The target was a bacterial DUF5667 domain-containing protein, or possibly one domain of it, with the sequence: MKRFRKLLLASLALLFLASLAHGQTIQKDYLSNLEADKIRDAETPNERIKLFLTFADDRLKKFQYELDHPSQTRHSEILNYLMNSYIGCVDDASDLIQEGIEKQQNIRAGIDLMSNKAKEFLEILKKISADAKEIEIYKFNLDDAIEGTQDAISDAEKAKKNVAPAPTRRKN

The starting binder was a nanobody of 116 residues: QVQLVESGGGLVQPRGSLRLSCAASGFTLKYYSVSWYRQAPGKEREMVSTISIRGSRTNYSDSVKGRFTISRDNAKNTVYLHMNSLKPEDTAVYYCNADYRPGGPWGQGTQVTVSS

The predicted pose of the binder on its target:
């Protein structure tokens, strides 16, 4: 029963409980309380972008772990929750980039980080798709996450053209 | 409280149209895929349509393809099922569900009755 998956079940129970506790507000309720505190406490948009990309990476690692070590209950729900939480984090980082462009904020570091990290995420997602392990359970959400990750890469590359580079542009 | 509320059902003539709404309160729908299901008397609940978290992917059961359209309006925290060319066999209670969390909420459902 739950005993041979104790460590995973404890980790997923914490995610589940933190999500439930957070579900009474209309905001990023897929974040744990600790993660939400980190986002709130961040001082700059670049720090928030980095945090969201860190959380996205965490969700992919947890997805791969659950895929290799299936929980005894709700395995399919856990896989799809983690995939959706992944792309939610990426989309929130993208939203911060778009907001930073509109408000002319200093967000070039966040844009560069998105471009680099989202390419790494895309490679992980493509490997999951190619491995096809239990893919019928999550293919719909995986394909959506792949498309969203590709869009995040494209948008970050476009944003590099709309945001001035670092102030070393003094005639090279 | 975390809630889903379906609305927009009613009695309609064959080949008529309805728009069902799935409104969430206590959580933000934009972070989740949403599915419509239906259950006719004496039958098991069956999937009707699903919309992905980003809204770019949709899926439909064969029985409703070409007649039903799922959409989302994240500003209103709501998902819609636009039902056209309704048939008597579409008569059922319609439910929405979000992949909110394992064991997440179901709504009370909304009755759709297609006469004749």
């Amino acid at each position: 029963m739950k005993r041979f998956r104790k460590l995973l079940l404890a980790s997923l129970a914490l995610l589940f409980l933190a999500s439930l506790a957070h579900g009474q507000t209309i905001q990023k309720d897929y974040l744990s309380n600790l993660e939400a505190d980190k986002i709130r406490d961040a001082e700059t948009p670049n720090e928030r972008i980095k945090l969201f990309l860190t959380f996205a990476d965490d969700r992919l690692k947890k997805f791969q772990y659950e895929l290799d070590h299936p929980s005894q209950t709700r395995h399919s729900e856990i896989l799809n929750y983690l995939m959706n939480s992944y792309i939610g984090c990426v989309d929130d980082a993208s939203d911060l980039i778009q907001e930073g462009i509109e408000k002319q904020q200093n967000i070039r570091a966040g844009i560069d980080l998105m471009s680099n990290k989202a390419k790494e995420f895309l490679e992980i997602l493509k490997k999951i798709s190619a491995d096809a392990k239990e893919i019928e359970i999550y293919k719909f959400n995986l394909d959506d996450a792949i498309e969203g990750t590709q869009d995040a890469i494209s948008d970050a590359e476009k944003a590099k053209k709309n945001v001035a580079p670092a102030p070393t542009r003094r005639k090279n | 409280q975390v809630q889903l509320v379906e609305s927009g059902g009613g009695l309609v003539q064959p080949r008529g149209s309805l728009r069902l709404s799935c409104a969430a309160s206590g959580f933000t729908l934009k972070y989740y895929s949403v599915s419509w299901y239906r259950q006719a008397p004496g039958k098991e609940r069956e999937m009707v349509s699903t919309i992905s978290i980003r809204g770019s992917r949709t899926n439909y059961s064969d029985s409703v393809k070409g007649r039903f359209t799922i959409s989302r309006d994240n500003a209103k925290n709501t998902v819609y099922l636009h039902m056209n060319s309704l048939k008597p066999e579409d008569t059922a209670v319609y439910y929405c569900n979000a992949d909110y969390r394992p064991g997440g909420p179901w709504g009370q459902g909304t009755q759709v009755t297609v006469s004749s």

The site was largely helical and strongly acidic. The binder's CDR2 lay across target Phe140 and Asp144, with binder Ile53 against target Asn84 and Ile87, and binder Arg54 paired with target Asp91 and Asp151. CDR1 reached target Asp92, Asp95 and the loop from Lys28 to Tyr30, while CDR3 touched target Asp29 and residues from Arg74 to Tyr81. Numbering is sequential along each chain and follows no antibody scheme.

All structures and effects were computed, and none was measured by experiment. Each candidate was made from the best design so far, called the reference, and compared with it.

The first candidate combined S33T and Y100R, which were predicted to favor complex formation. In CDR1, binder Ser33 had only grazed target Asn84 and Asn141, whereas threonine hydrogen-bonded to both. In CDR3, binder Tyr100 had rested against target Asp29, and arginine turned that contact into a salt bridge. Other CDR3 contacts were lost, including hydrogen bonds to target Glu77 and the Asp29 backbone. The new polar pairings presumably outweighed those losses, though neither mutation could be credited alone. Both were carried forward.

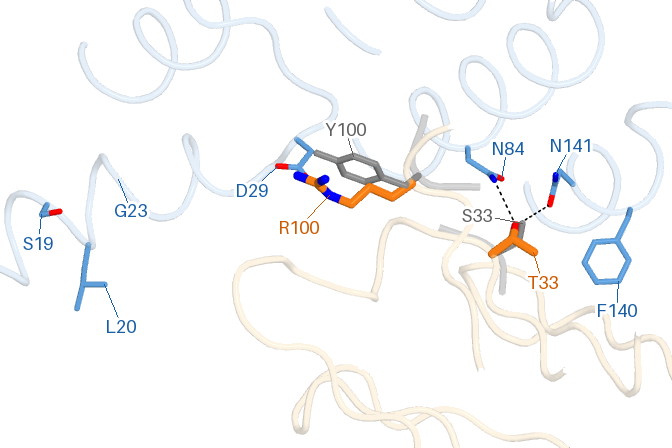
S33T and Y100R near target Asp29, Asn84 and Asn141, with old side chains in gray, new ones in orange and target residues in blue. The close-ups each come from a single predicted structure, whose polar contacts are dashed; the description keeps to bonds found in a majority of the models.

With R54D, in CDR2, predicted binding went down sharply. Binder Arg54 had formed salt bridges with target Asp91 and Asp151 and lain against Ile87, Asp144 and Gly148. The variant could not be placed reliably on the target. A short, negative side chain among these carboxylates probably replaced attraction with repulsion, and the reference was kept.

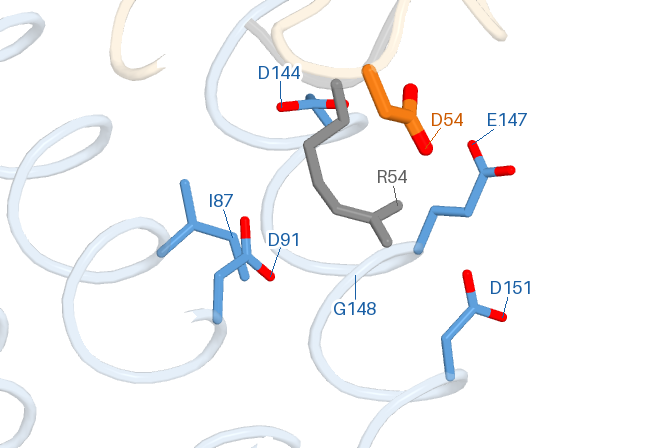
R54D with target Ile87, Asp91, Asp144 and Asp151.

Set against the reference, the variant with T33N and R54K was far superior in predicted binding. Binder Asn33 kept the hydrogen bond to target Asn141 but gave up the one to Asn84. Binder Lys54 retained the salt bridge to target Asp91 and the backbone hydrogen bond to Asp144, and now also packed against Asp91, although the bridge to Asp151 was gone. Nearby, binder Ser56 gained a backbone hydrogen bond to target Asp144 and contact with Glu147. Lysine may have let CDR2 settle more snugly while preserving its charge, but the comparison did not separate the mutations. This candidate became the reference.

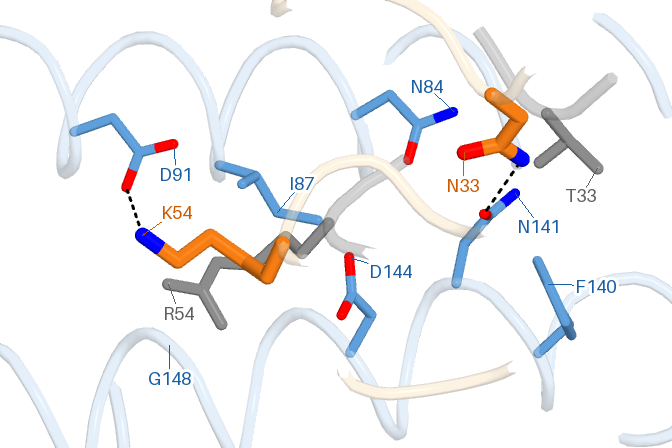
T33N and R54K with target Asn84, Asp91, Asn141 and Asp144.

For Y32W with I53R, the computed result was far worse than for the reference. In CDR1, binder Trp32 preserved the tyrosine's hydrogen bond to target Asp29 and spread onto Tyr30, Tyr81 and Asn84. In CDR2, binder Arg53 formed salt bridges with target Asp91 and Asp144, but lacked the isoleucine's contact with Asn84 and its backbone hydrogen bond to Asp144. The binder shifted, its Ser52 lost a hydrogen bond to target Asp144, and its Lys54 no longer packed against target Ile87 or Asp91. The added contacts apparently came at the expense of the existing fit, and neither mutation was retained.

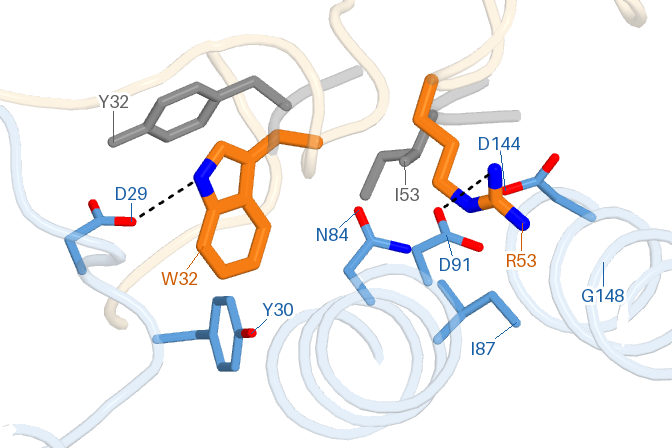
Y32W and I53R with target Asp29, Tyr30, Asn84, Asp91 and Asp144.

The binder bearing R57Q outperformed the reference in the calculation. In CDR2, Gln57 lay against target Phe140, Asp143 and Asp144 as arginine had, but without the salt bridge to Asp143. The contacts did not explain the gain, although it suggested that a positive charge was dispensable here despite the acidic surroundings. The mutation was carried forward.

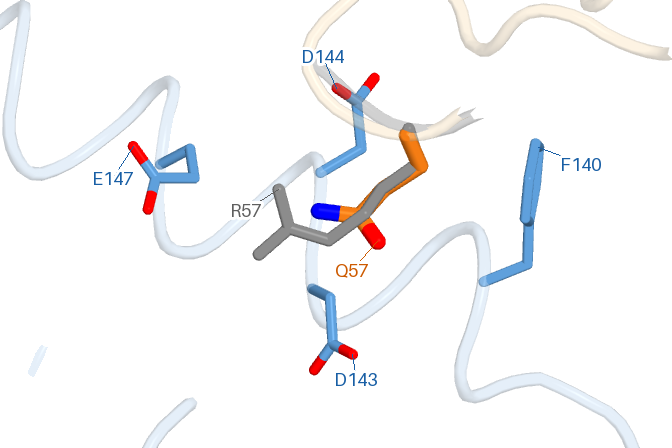
R57Q with target Phe140, Asp143, Asp144 and Glu147.

Introduced into this new reference, Y32W and I53R were a large setback for modelled binding. Binder Trp32 touched target Tyr30 and Asn84 and this time lost Asp29. Binder Arg53 again paired with target Asp91 and Asp144, the pose again moved, and binder Ser52 again lost its hydrogen bond. The recurring pattern cast suspicion on the arginine without isolating it. The pair was discarded.

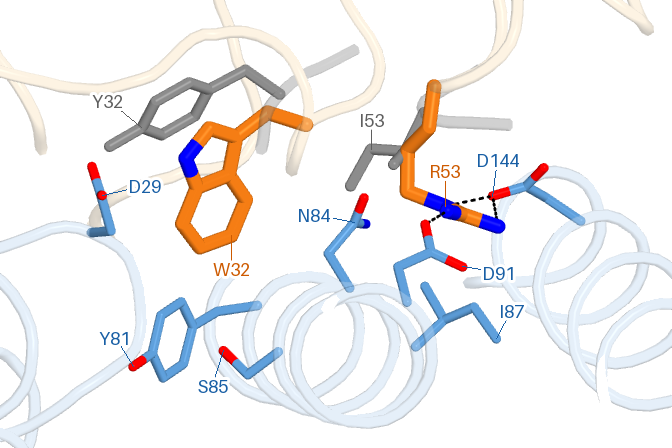
Y32W and I53R with target Asp29, Tyr81, Ile87, Asp91 and Asp144.

Together, N33T and I53R were predicted to disfavor complex formation strongly. Binder Thr33 still hydrogen-bonded to target Asn141 and added contact with Phe140, while binder Arg53 made the same salt bridges as before. In the shifted pose, new hydrogen bonds formed elsewhere, but binder Lys30 lost its salt bridges to target Asp92 and Asp95. The cost may therefore have extended to the grip of CDR1. The reference stood.

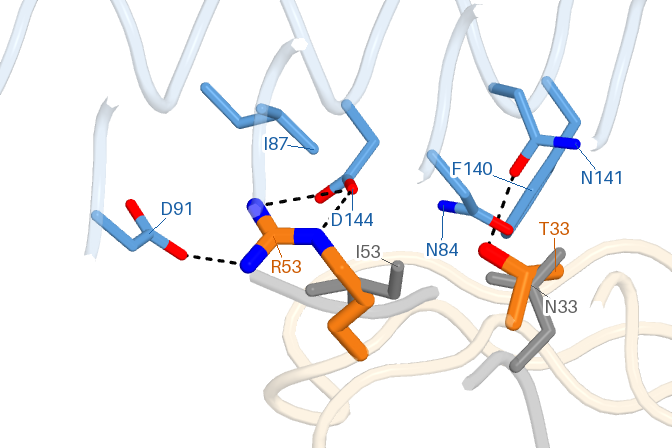
N33T and I53R with target Ile87, Asp91, Asn141 and Asp144.

With N33T alone, predicted binding went down. Binder Asn33 had hydrogen-bonded to target Asn141, whereas threonine here only brushed Asn84, Phe140 and Asn141. Threonine had made that bond in other candidates, so the longer asparagine perhaps simply reached its partner more easily. Asn33 was kept.

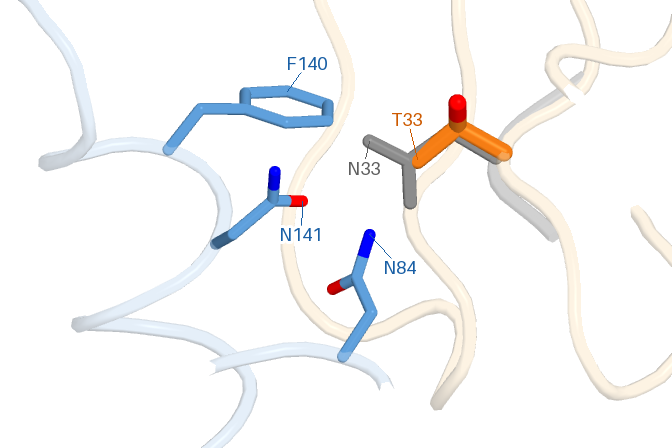
N33T with target Asn84, Phe140 and Asn141.

Compared with the reference, the variant carrying Y32W and N33T proved far inferior in computed binding. Binder Trp32 lay against target Asp29, Tyr30 and Tyr81 without the tyrosine's hydrogen bond to Asp29. Binder Thr33 did bond to target Asn141, so that bond alone could not account for the preference for asparagine. Changing these adjacent residues together may have disturbed CDR1, and the candidate was set aside.

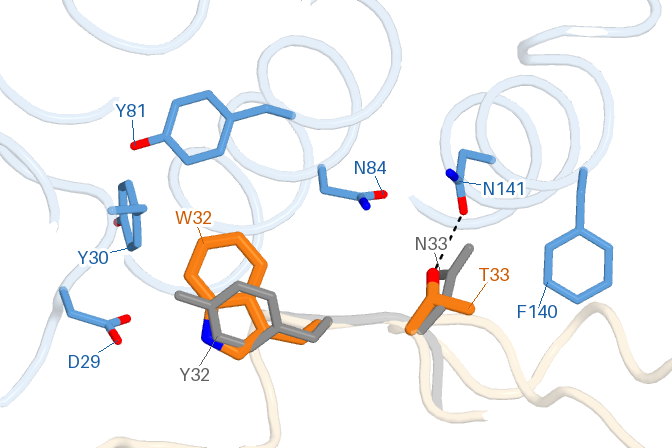
Y32W and N33T with target Asp29, Tyr30, Tyr81 and Asn141.

For I53R by itself, the prediction was far worse than for the reference. The salt bridges to target Asp91 and Asp144 returned, as did the shift in pose. Binder residues 52 and 53 lost their hydrogen bonds to target Asp144, and binder Lys30 lost its bridge to target Asp92. This mutation was thus sufficient for a large penalty. Compact isoleucine seemed to suit the surface at target Asn84 and Ile87, whereas arginine probably reached the acids only by displacing the binder. Ile53 stayed.

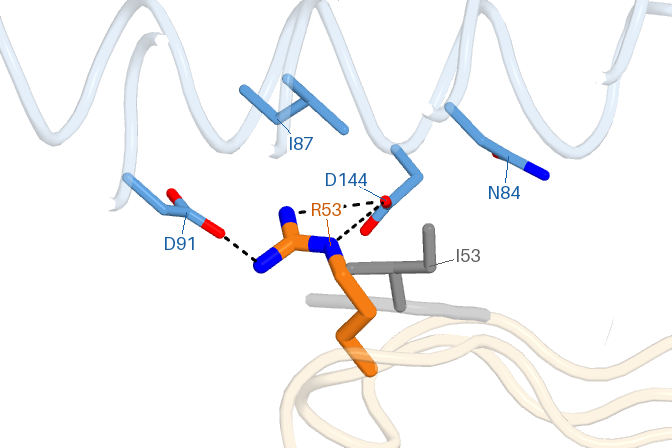
I53R with target Asn84, Ile87, Asp91 and Asp144.

The binder bearing N33S and Q57R, both returns to the starting residues, fell far short of the reference in predicted binding. No dependable pose emerged, so the new contacts were unknown. Serine may have been too short to engage target Asn141 well, and arginine at binder position 57 had already ranked below glutamine. Neither reversal was adopted.

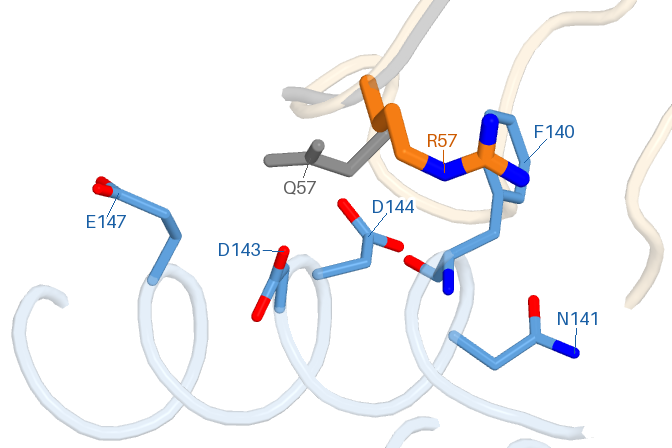
Q57R, with the variant laid onto the reference pose, near target Phe140, Asp143, Asp144 and Glu147.

Introduced into CDR2, S52R and N59F were a severe setback for predicted binding. Binder Ser52 and Asn59 had both rested on target Phe140, and the serine had hydrogen-bonded to Asp144. The variant adopted a different pose, in which its Arg52 scarcely reached target Asp91 and its Phe59 found no lasting partner. Arginine was plausibly too large for the serine's place, though the phenylalanine could also have contributed. The reference was unchanged.

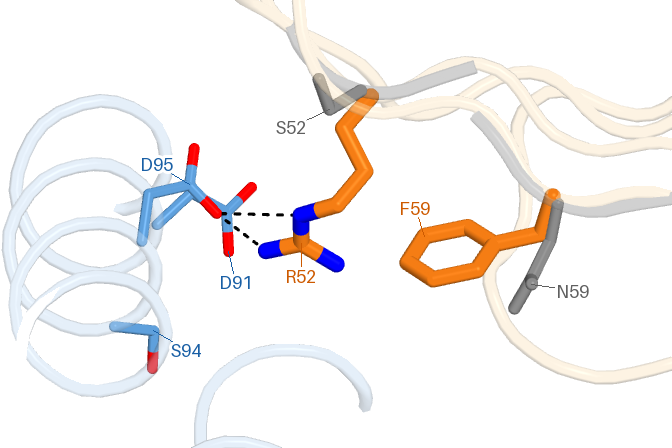
S52R and N59F, with the old binder laid onto the new pose, near target Asp91, Ser94 and Asp95.

G55N with S56Y was computed to weigh heavily against complex formation. In CDR2, binder Gly55 had made only glancing contact with target Asp144, while binder Ser56 had held that aspartate through backbone and side-chain hydrogen bonds and touched Glu147. The variant's placement was uncertain. Losing glycine may have strained the turn, or tyrosine may have been unable to reproduce the serine's close bonding. Both mutations were dropped.

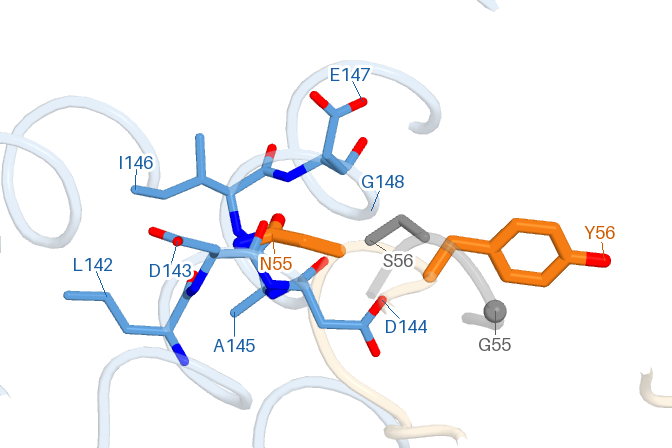
G55N and S56Y, with the variant laid onto the reference pose, near target Asp143, Asp144, Glu147 and Gly148.

With F27Y and I51W, modelled binding fell steeply. Binder Phe27, in CDR1, had made no persistent contact with the target, and binder Ile51, in CDR2, had only skimmed target Phe140. The variant gave no trustworthy pose, and direct contacts offered no explanation. Such residues often support nanobody loops from within, so an indirect effect on loop shape was possible. The reference was retained.

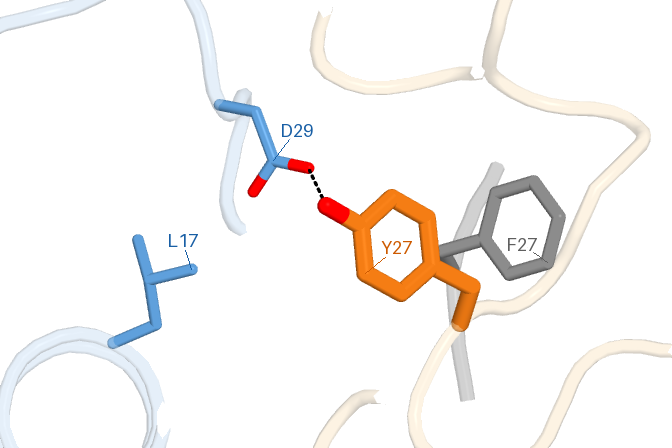
F27Y with target Leu17 and Asp29.

Set beside the reference, the candidate with S52N and T58I was greatly inferior in predicted binding. In CDR2, binder Ser52 had fitted against target Phe140 and Asp144, whereas binder Thr58 had hardly met Phe140. The new side chains could not be located with confidence. As with arginine, the result was consistent with a need for a small residue at position 52, but that position was never changed alone. The candidate was not kept.

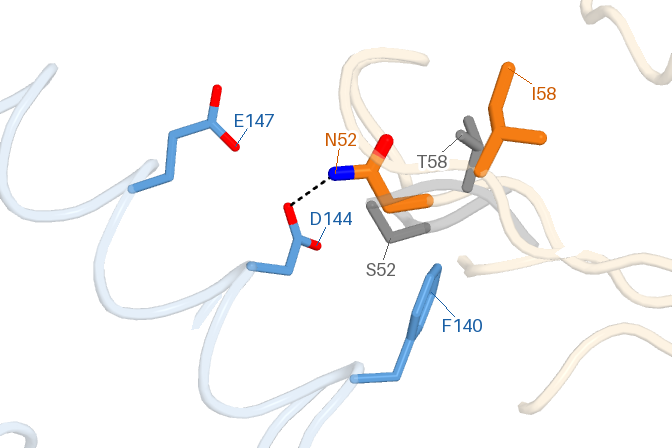
S52N and T58I with target Phe140, Asp144 and Glu147.

For Y32W alone, computed binding was about equivalent to that of the reference. Binder Trp32 exchanged the tyrosine's hydrogen bond and packing at target Asp29 for contact with Tyr81, apparently an even trade. The large losses in earlier tryptophan candidates therefore seemed to arise from the accompanying mutations or from the combinations. With no clear gain, Tyr32 remained.

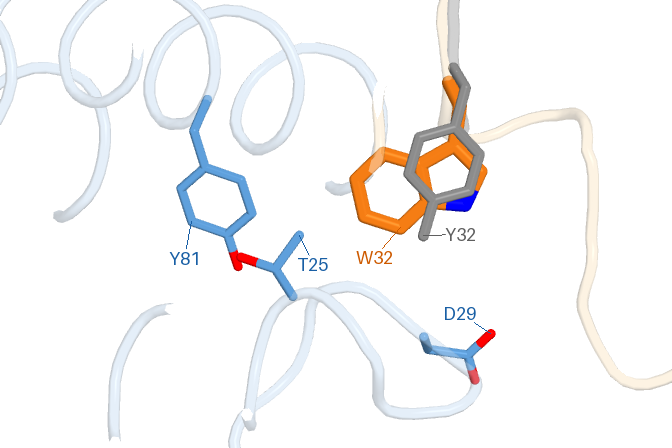
Y32W with target Thr25, Asp29 and Tyr81.

The binder bearing T50Y and T58F underperformed the reference by a wide margin in the calculation. In CDR2, binder Thr50 had packed against target Phe140, with binder Thr58 at the fringe of that contact. No reliable complex was obtained. Aromatic rings can pair well with phenylalanine, but here they may have crowded a surface already fitted by smaller residues. Neither mutation was kept.

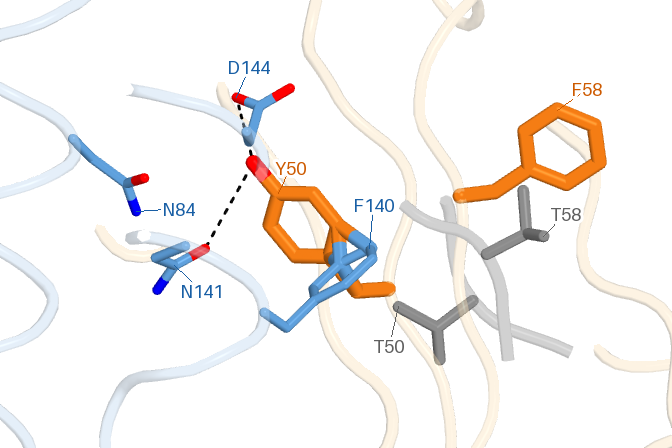
T50Y and T58F with target Asn84, Phe140, Asn141 and Asp144.

The best design overall was the reference established by R57Q. It differed from the start by S33N, R54K, R57Q and Y100R, had a confidently modelled interface, and was predicted to bind far better than the starting nanobody.

Its sequence was: QVQLVESGGGLVQPRGSLRLSCAASGFTLKYYNVSWYRQAPGKEREMVSTISIKGSQTNYSDSVKGRFTISRDNAKNTVYLHMNSLKPEDTAVYYCNADRRPGGPWGQGTQVTVSS

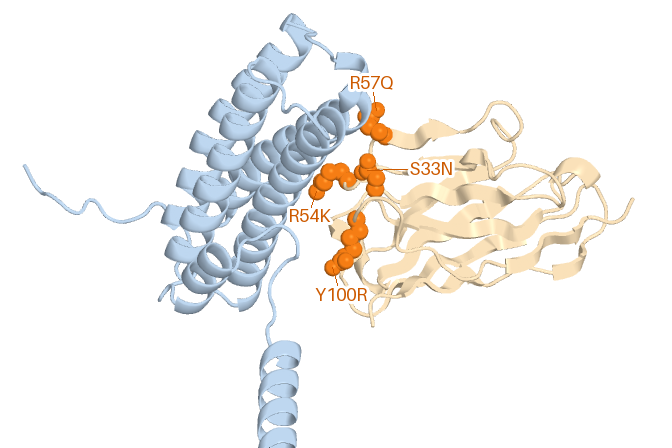
The whole final complex, with the target in pale blue, the binder in pale orange and the side chains that differ from the start as orange spheres.

The predictions favored a binder whose CDR2 fitted closely around target Phe140 and Asp144. Binder Thr50, Ser52, Gln57 and Asn59 surrounded the phenylalanine with modest polar side chains, and the small hydroxyl residues Ser52 and Ser56 bonded to the aspartate. Binder position 53 did better with a compact hydrophobic residue against target Ile87, position 54 with a positive charge facing target Asp91 (lysine in the best design), and position 57 with neutral glutamine. Outside CDR2, the favored design offered the amide of Asn33 to target Asn141, Lys30 to target Asp92 and Asp95, and Arg100 to target Asp29. Its aromatic Tyr31 and Tyr32 lay on the target loop, and tryptophan was tolerated at position 32 as a single change.

The predictions disfavored an acid at binder position 54, arginine at 53, threonine in place of Asn33, and the paired mutations that brought larger side chains into CDR2. Even on this acidic target, positive charge appeared useful only where it could meet a carboxylate without disturbing the fit of the loops.